# Side-chain changes in a minibinder against the repressor Rex

The target was the redox-sensing transcriptional repressor Rex.

Target sequence: MKRTLKGEIPRQAVYRLSVYMRCLMRLKANGLETVSSQALSSAAGVKPTQLRKDLTYFGQFGTRGLGYDVNQLTGMIAEVLGTNTLQPVVLIGVGNLGKALISYRGFEREGFEIVSAFDADTNVVSDCMKWTIPVRSMDELPAIVSKHHVRMAILCVPIEAAQSTVNSLIKTGITGVLNFAPMVLHVPDGVTVNNVNLAIELENLSYFIQEHAPESNEESPPEIENQTTPPV

Starting binder sequence: SDEDLRELREVQREVNDEIERTGLLSAAASYIPRMKRVVRRYFERNGIDFADAIIDSLGEGDEDEMLLQLYLIIEAILEREERRQ

Predicted starting complex, target first:
Amino acid sequence: MKRTLKGEIPRQAVYRLSVYMRCLMRLKANGLETVSSQALSSAAGVKPTQLRKDLTYFGQFGTRGLGYDVNQLTGMIAEVLGTNTLQPVVLIGVGNLGKALISYRGFEREGFEIVSAFDADTNVVSDCMKWTIPVRSMDELPAIVSKHHVRMAILCVPIEAAQSTVNSLIKTGITGVLNFAPMVLHVPDGVTVNNVNLAIELENLSYFIQEHAPESNEESPPEIENQTTPPV
Amino acid sequence: SDEDLRELREVQREVNDEIERTGLLSAAASYIPRMKRVVRRYFERNGIDFADAIIDSLGEGDEDEMLLQLYLIIEAILEREERRQ
């Protein structure tokens, strides 16, 4: 196995590794022990050459014409992504979205545990006994981050509070933020922000359908019309 | 249209009420067919002809993940429309 170079995996390749992992986990759940590069790349929405290039970070892998061992590849990707251990996460903002995320039980299957939620509103904190995880005031954040060695936060506060809240998270040592606020956050080098912004994706879809774009950023097959007003 | 947005807000409120009452997103699974319908209508009115393919792929067979993805889509739709007006 060739030695991987530290810090040289491109950000977009890391994203694609996550996609491959989800595909492999479904194949493993279905009892498949091997997968061809064509089948995996097709499931992940990439060309086989892109898949092979991405996997070179693990050295030579797979046998030409025989494909990849599902369990071995899943384990190697999980180690690179850090999902082979349960990672502690804090969630900030216990509004409707925060409550939905707290009440969703699938994060542990993905390797993450929300160890505490936080809100600035004392009424929300006082009602915390109805949730399966603790809901605490913002002033407890540094202690919880230190206690659980938290490096990742989910941010679902209103847009007007998003920048000041992320600044507070960074001061506690948080280096990864999953941002649900519909704005660009300004963070120092060494902090990674992944934005979840479905509204922008919807606008991009609408625009490209009207313009009949040659390539779509979406993975769905387009049905191209020269008008965008469907009959209802 | 105002009726489409009203239906989106109504299903959002009912799902939020169920989450608040139970503490479990999965308790709102009975809303999935209605959530699919309102999302499909919105996509089609906005020129997205392959709405069924997108909606049917949500969660990759996991009902709880599908429910979360539908919830997030509805939140994003309503947030987009509020900013536009």

Nothing here was measured in an experiment: all structures and binding effects are computational predictions.

## 1. Positions 73 and 76

With isoleucine 73 changed to glutamate and alanine 76 to glycine, the predicted interaction was essentially undisturbed. In the binder's fourth helix, Ile73 had rested on target Leu198, and Ala76 on target Leu198 and Ala199. Their replacements only grazed this nonpolar patch, and the binder shifted. The contacts did not explain why looser packing cost so little. The starting sequence remained the working design.

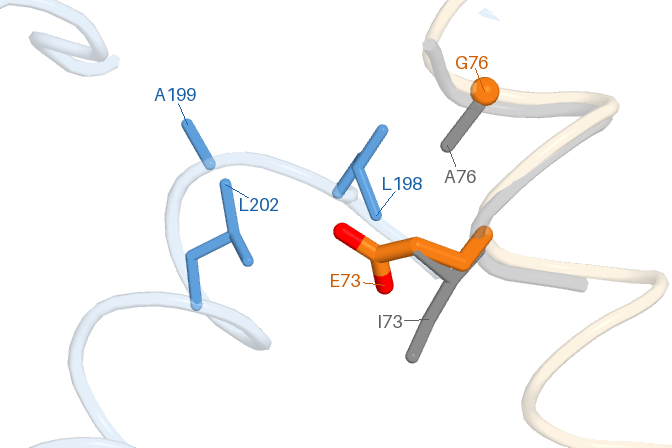
Isoleucine 73 to glutamate and alanine 76 to glycine, with old side chains gray, new ones orange, and target Leu198, Ala199 and Leu202 blue. Only one of the repeated predictions is pictured each time, with dashes for its possible hydrogen bonds; the description keeps to bonds found in a majority of the models.

## 2. Positions 49 and 65

Given aspartate 49 to leucine and glutamate 65 to proline, binding was expected to be about the same. Loop position 49 had no lasting contact in either form. In helix 4, Pro65 gave up the glutamate's salt bridges to target Arg22 and Arg26, and binder Glu60 also lost its bridge to Arg26. These charge pairs therefore seemed dispensable. Neither change was kept.

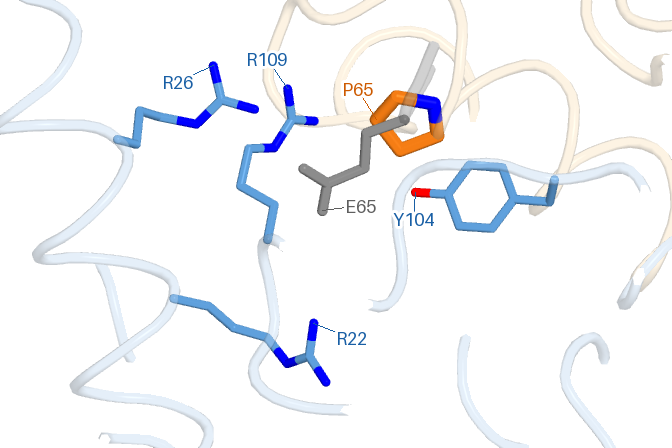
Glutamate 65 to proline, with target Arg22, Arg26, Tyr104 and Arg109.

## 3. Position 12

The predicted outcome of glutamine 12 to tyrosine for engagement of the target was an improvement. In helix 1, the glutamine had made no consistent contact, whereas the larger tyrosine just reached target Asn96. The backbone of binder Gly23 also gained a hydrogen bond to target Arg105. Either contact may have contributed, and this variant became the working design.

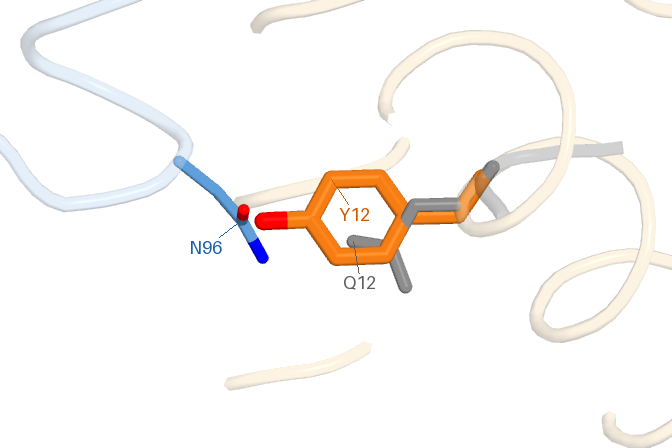
Glutamine 12 to tyrosine, beside target Asn96.

## 4. Position 73

Due to the change of isoleucine 73 to histidine, the modelled interaction was undermined. Histidine still lay against target Leu198, but binder Phe50 lost its packing on target Leu205 and Ile209, and the hydrogen bond from binder Gly23 disappeared. Polarity alone was an unlikely cause, since glutamate had been tolerated here alongside Gly76. The rigid ring may instead have disturbed the fit. Ile73 was retained.

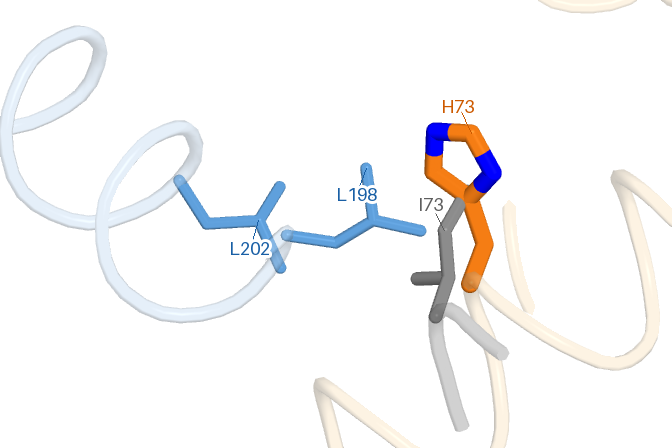
Isoleucine 73 to histidine, with target Leu198 and Leu202.

## 5. Positions 23 and 24

Given glycine 23 to lysine and leucine 24 to aspartate, binding was expected to improve. In the loop after helix 1, Lys23 traded the backbone hydrogen bond to target Arg105 for packing on target Trp131, whose broad ring suits the hydrocarbon stem of lysine. Asp24 only brushed target Ser103 and Arg105, where leucine had leaned on the arginine.

Binder Glu20 lost its bonds to target Lys130 but also escaped the like charge of target Asp127. Neither change could be credited separately, and both entered the working design.

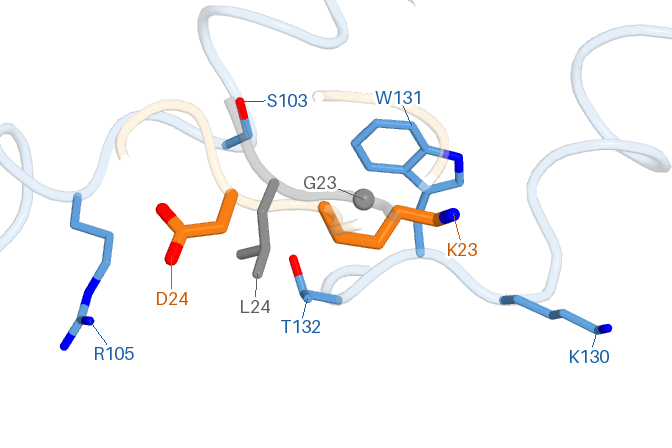
Glycine 23 to lysine and leucine 24 to aspartate, with target Ser103, Arg105, Lys130 and Trp131.

## 6. Positions 50 and 75

The computed outcome of phenylalanine 50 to tyrosine and glutamate 75 to lysine was no appreciable change in engagement. Neither original residue held a stable contact in the working design. Tyr50, in a loop, skimmed target Ser220, while Lys75 in helix 4 settled against target Leu97. These and other new contacts brought no net benefit, and the variant was set aside.

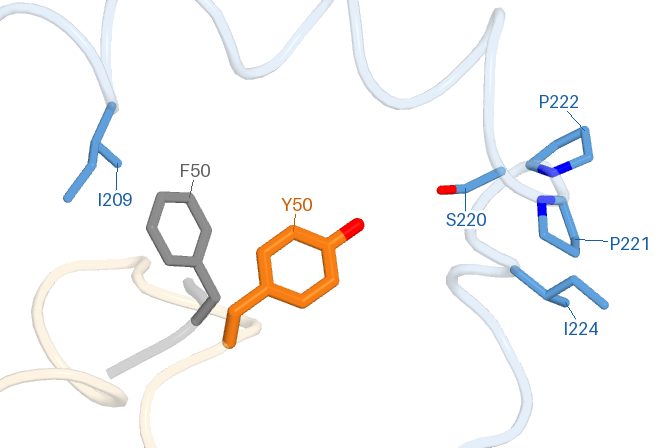
Phenylalanine 50 to tyrosine, with target Ile209, Ser220, Pro221 and Pro222.

## 7. Position 47

With glycine 47 changed to glutamine, the predicted interaction was largely undisturbed. This loop position had no persistent partner on the target before or after. Elsewhere, binder Phe50 regained target Leu205, while binder Glu60 lost a backbone hydrogen bond with target Arg26. The working design kept Gly47.

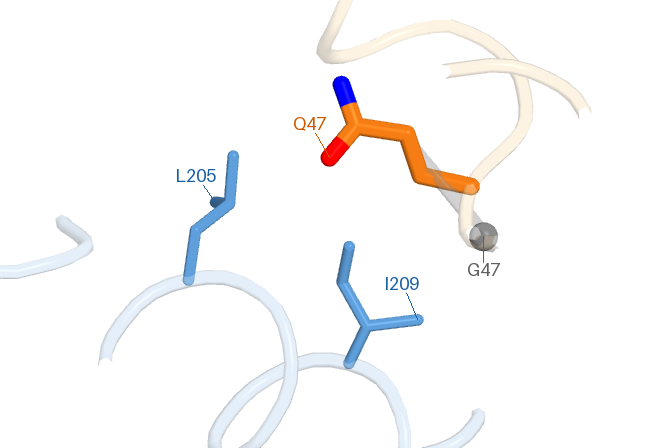
Glycine 47 to glutamine, with the old binder superposed on the new pose near target Leu205 and Ile209.

## 8. Positions 42 and 79

Given tyrosine 42 to lysine and glutamate 79 to methionine, the expected binding was practically unaltered. Position 42 in helix 2 made no regular contact with either side chain. In helix 4, methionine failed to preserve the packing of Glu79 on target Pro182, suggesting that this contact mattered little. Neither change was carried forward.

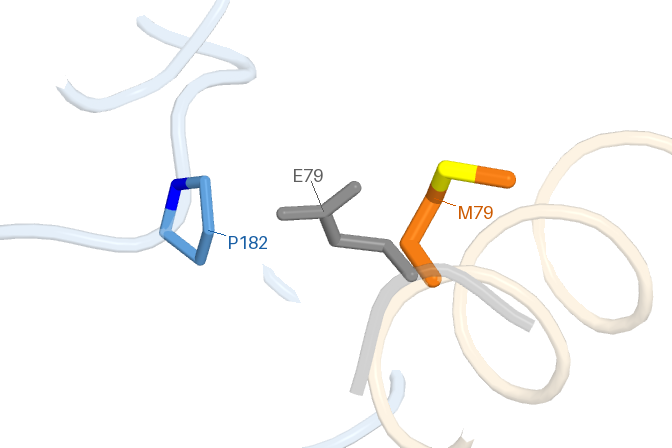
Glutamate 79 to methionine, beside target Pro182.

## 9. Position 16

The predicted outcome of asparagine 16 to phenylalanine for engagement of the target was a large loss. Asn16, in helix 1, had fitted against target Asn96. Phenylalanine reached both that residue and target Lys99, but the binder moved, and its Tyr71 lost a hydrogen bond to the Asn96 backbone as well as packing on target Leu97. The larger side chain apparently made its contacts at the expense of Tyr71. It was discarded.

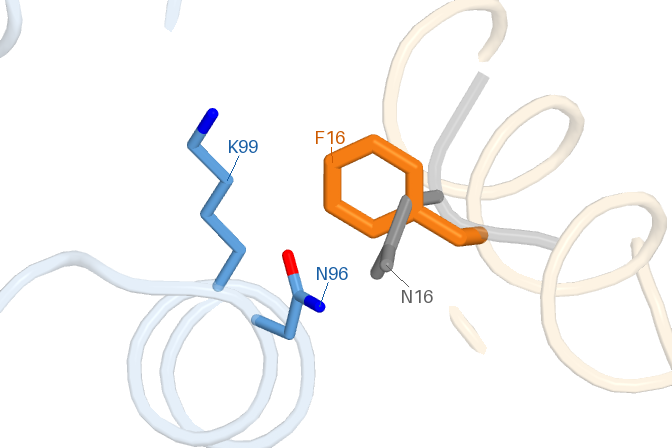
Asparagine 16 to phenylalanine, with target Asn96 and Lys99.

## 10. Positions 12 and 64

Due to the changes of tyrosine 12 to asparagine and aspartate 64 to tyrosine, the modelled interaction was severely undermined. The shorter Asn12 lost the light contact with target Asn96. In helix 4, Asp64 had only grazed target Tyr104 and Arg109, whereas Tyr64 pressed against Tyr104 and hydrogen-bonded to the backbone of target Arg105. Removing the previously helpful Tyr12 was a plausible cause, but Tyr64 could not be excluded. Both changes were dropped.

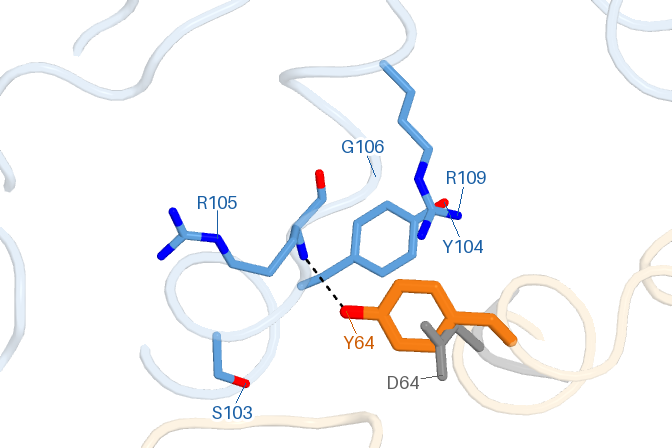
Aspartate 64 to tyrosine, with target Ser103, Tyr104, Arg105 and Arg109.

## 11. Position 68

Given leucine 68 to glutamine, binding was expected to be greatly diminished. Leu68, in helix 4, had rested against target Tyr104. With glutamine, the binder could not be placed reliably, so no new contacts could be described. Burying an amide without hydrogen-bond partners is costly, and this site probably required a nonpolar side chain. The leucine stayed.

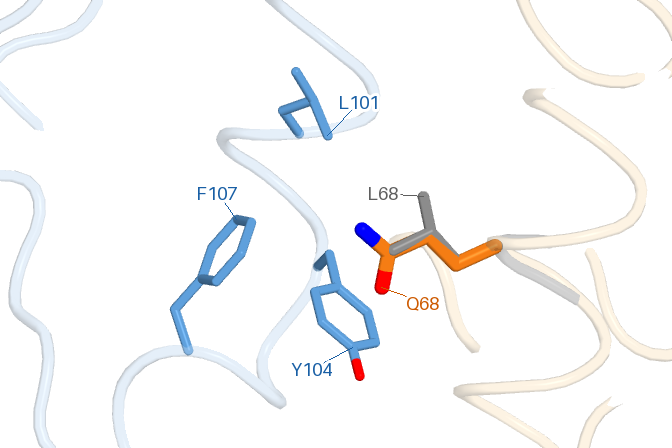
Leucine 68 to glutamine, with the variant superposed on the earlier pose near target Leu101, Tyr104 and Phe107.

## 12. Positions 25 and 77

The computed outcome of leucine 25 to alanine and isoleucine 77 to tyrosine was a loss of engagement. In helix 2, Leu25 had covered target Ser103 and Tyr104. Alanine kept some hold on Ser103 but lost the backbone-to-backbone hydrogen bond with it and no longer reached Tyr104. In helix 4, Tyr77 met target Ala199, where isoleucine had lacked a partner. Reduced cover of Tyr104 may have been responsible, though the changes were not tested apart. Neither was kept.

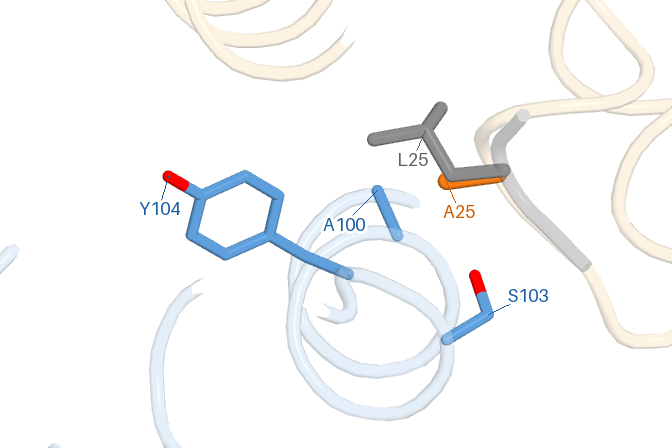
Leucine 25 to alanine, with target Ala100, Ser103 and Tyr104.

## 13. Position 16

Due to the change of asparagine 16 to glutamate, the predicted interaction was strongly undermined. Glutamate preserved the packing on target Asn96 and added a hydrogen bond to it. Yet binder Tyr71 again lost its hold on the Asn96 backbone and on target Leu97, which binder Leu72 now contacted. Since phenylalanine had displaced Tyr71 similarly, the compact size of asparagine seemed important. Asn16 was retained.

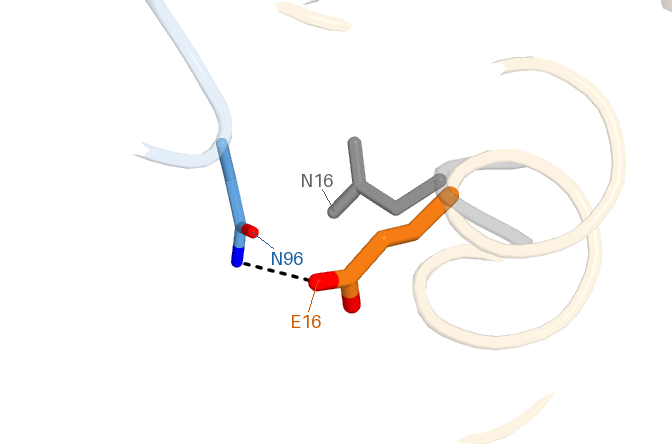
Asparagine 16 to glutamate, beside target Asn96.

## 14. Positions 19 and 50

Given isoleucine 19 to serine and phenylalanine 50 to alanine, the expected binding was sharply diminished. Ile19, in helix 1, had lain across target Lys99 and Ala100. The small, polar serine scarcely reached target Ala100 and Ser103, and binder Leu25 lost a backbone hydrogen bond to Ser103. Position 50 had no stable contact in either form, making Ser19 the likelier, though unproven, cause. The variant was rejected.

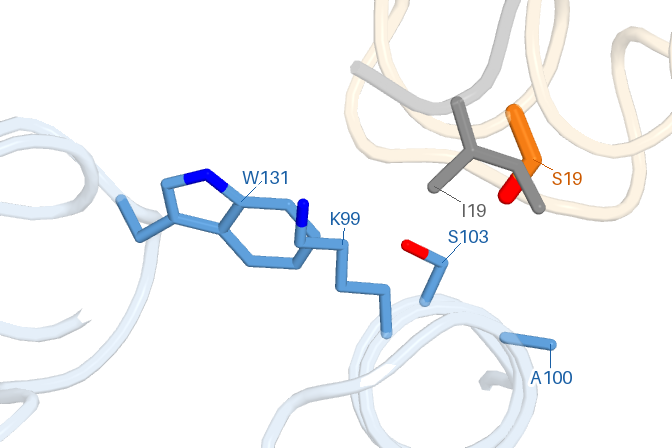
Isoleucine 19 to serine, with target Lys99, Ala100, Ser103 and Trp131.

## 15. Position 75

The predicted outcome of glutamate 75 to histidine for engagement of the target was an improvement. Glutamate had found no lasting partner, while histidine lay against target Leu97. Lysine had reached the same leucine without benefit in variant 6, albeit alongside another change. A largely uncharged ring may have suited this nonpolar neighbour better than either charged side chain. His75 joined the working design.

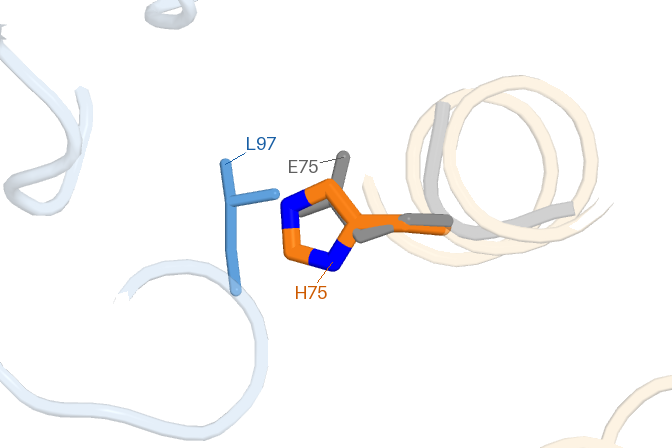
Glutamate 75 to histidine, beside target Leu97.

## 16. Positions 72 and 76

Due to the changes of leucine 72 to isoleucine and alanine 76 to glutamine, both in helix 4, the modelled interaction was reinforced. Ile72 kept the leucine's contact with target Phe180 and added target Leu198. Ala76 had only brushed target Asn197 and Ala199, but Gln76 lay along Asn197 and hydrogen-bonded to the target backbone at Val196, Leu198 and Ala199.

An amide both donates and accepts hydrogen bonds, which suits an exposed stretch of backbone. Binder Phe43 also moved from target Leu202 to Glu203, and binder Asp49 gained a backbone hydrogen bond with target Ser206. The benefit could be assigned only to the pair, and both changes were adopted.

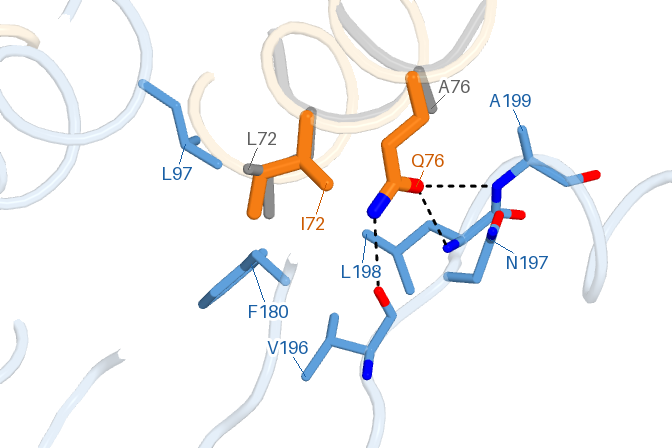
Leucine 72 to isoleucine and alanine 76 to glutamine, with target Phe180, Val196, Asn197, Leu198 and Ala199.

## 17. Position 60

Given glutamate 60 to glutamine, binding was expected to remain much the same. This loop glutamate had packed against target Arg26 and formed a salt bridge with it, whereas the neutral glutamine made only glancing contact. As in variant 2, the bridge appeared to contribute little. The working design kept Glu60.

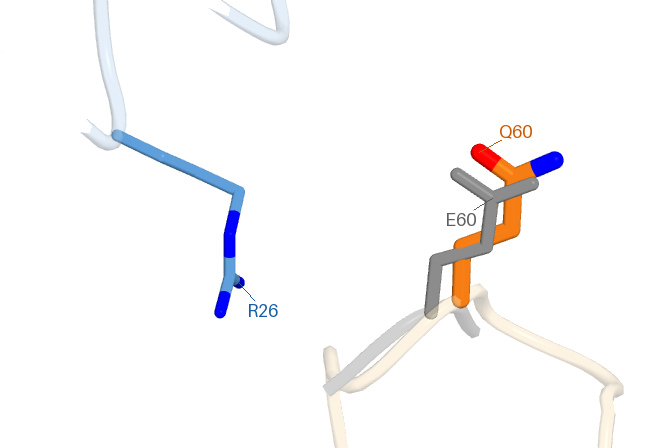
Glutamate 60 to glutamine, beside target Arg26.

## 18. Positions 20 and 60

The computed outcome of glutamate 20 to aspartate and glutamate 60 to glycine was no real change in engagement. In helix 1, the shorter Asp20 maintained the salt bridge to target Lys99. Gly60 lost contact with target Arg26, again without evident cost, perhaps because water competes well for exposed charges. Neither change was adopted.

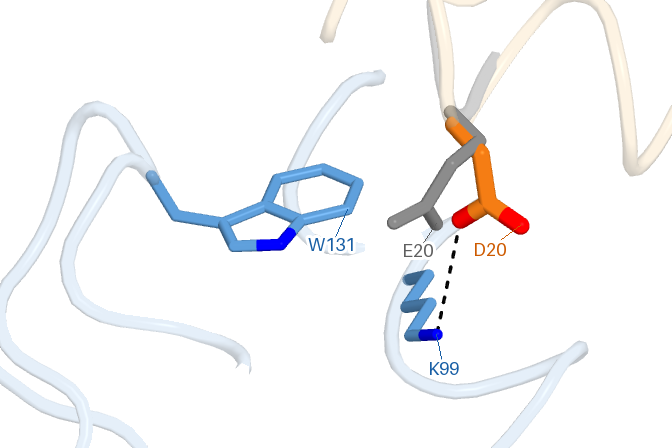
Glutamate 20 to aspartate, with target Lys99 and Trp131.

## The resulting design

The best design was variant 16, which differed from the start by Tyr12, Lys23, Asp24, Ile72, His75 and Gln76. Its predicted binding was far better than that of the starting design, and its interface was modelled with confidence. In this complex, binder Tyr12 hydrogen-bonded to target Asn96, and binder Asp24 formed a salt bridge with target Arg105.

Final binder sequence: SDEDLRELREVYREVNDEIERTKDLSAAASYIPRMKRVVRRYFERNGIDFADAIIDSLGEGDEDEMLLQLYIIIHQILEREERRQ

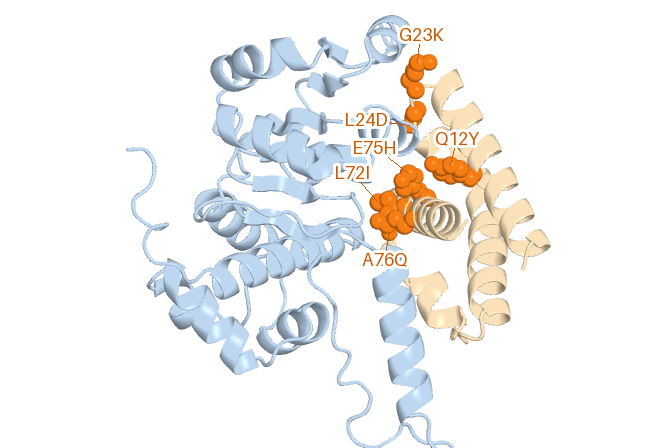
The whole final complex, with the target pale blue, the binder pale orange and the side chains that differ from the start as orange spheres.

## What the predictions favored

The predictions favored a binder that covered the target from Asn96 to Tyr104 with well-fitted, mostly nonpolar side chains. Leucine at binder position 68 was the clearest case, and paired changes suggested similar roles for Ile19 and Leu25. Around target Asn96 and Leu97, the preferred binder residues were tyrosine at 12, histidine at 75 and a compact asparagine at 16 that left Tyr71 bonded to the target backbone.

Near target Phe180 and Val196 to Ala199, the predictions favored a branched nonpolar residue at binder position 72 together with a long amide at 76. Lysine and aspartate at binder positions 23 and 24, facing target Trp131 and Arg105, were likewise favored as a pair. The salt bridges from binder positions 60 and 65 appeared optional.

The changes to avoid in the binder were a polar side chain at 68, histidine at 73, larger residues at 16 and, less certainly, small ones at 19 and 25. Added contacts did not improve predicted binding when they came with the loss of those made by Tyr71.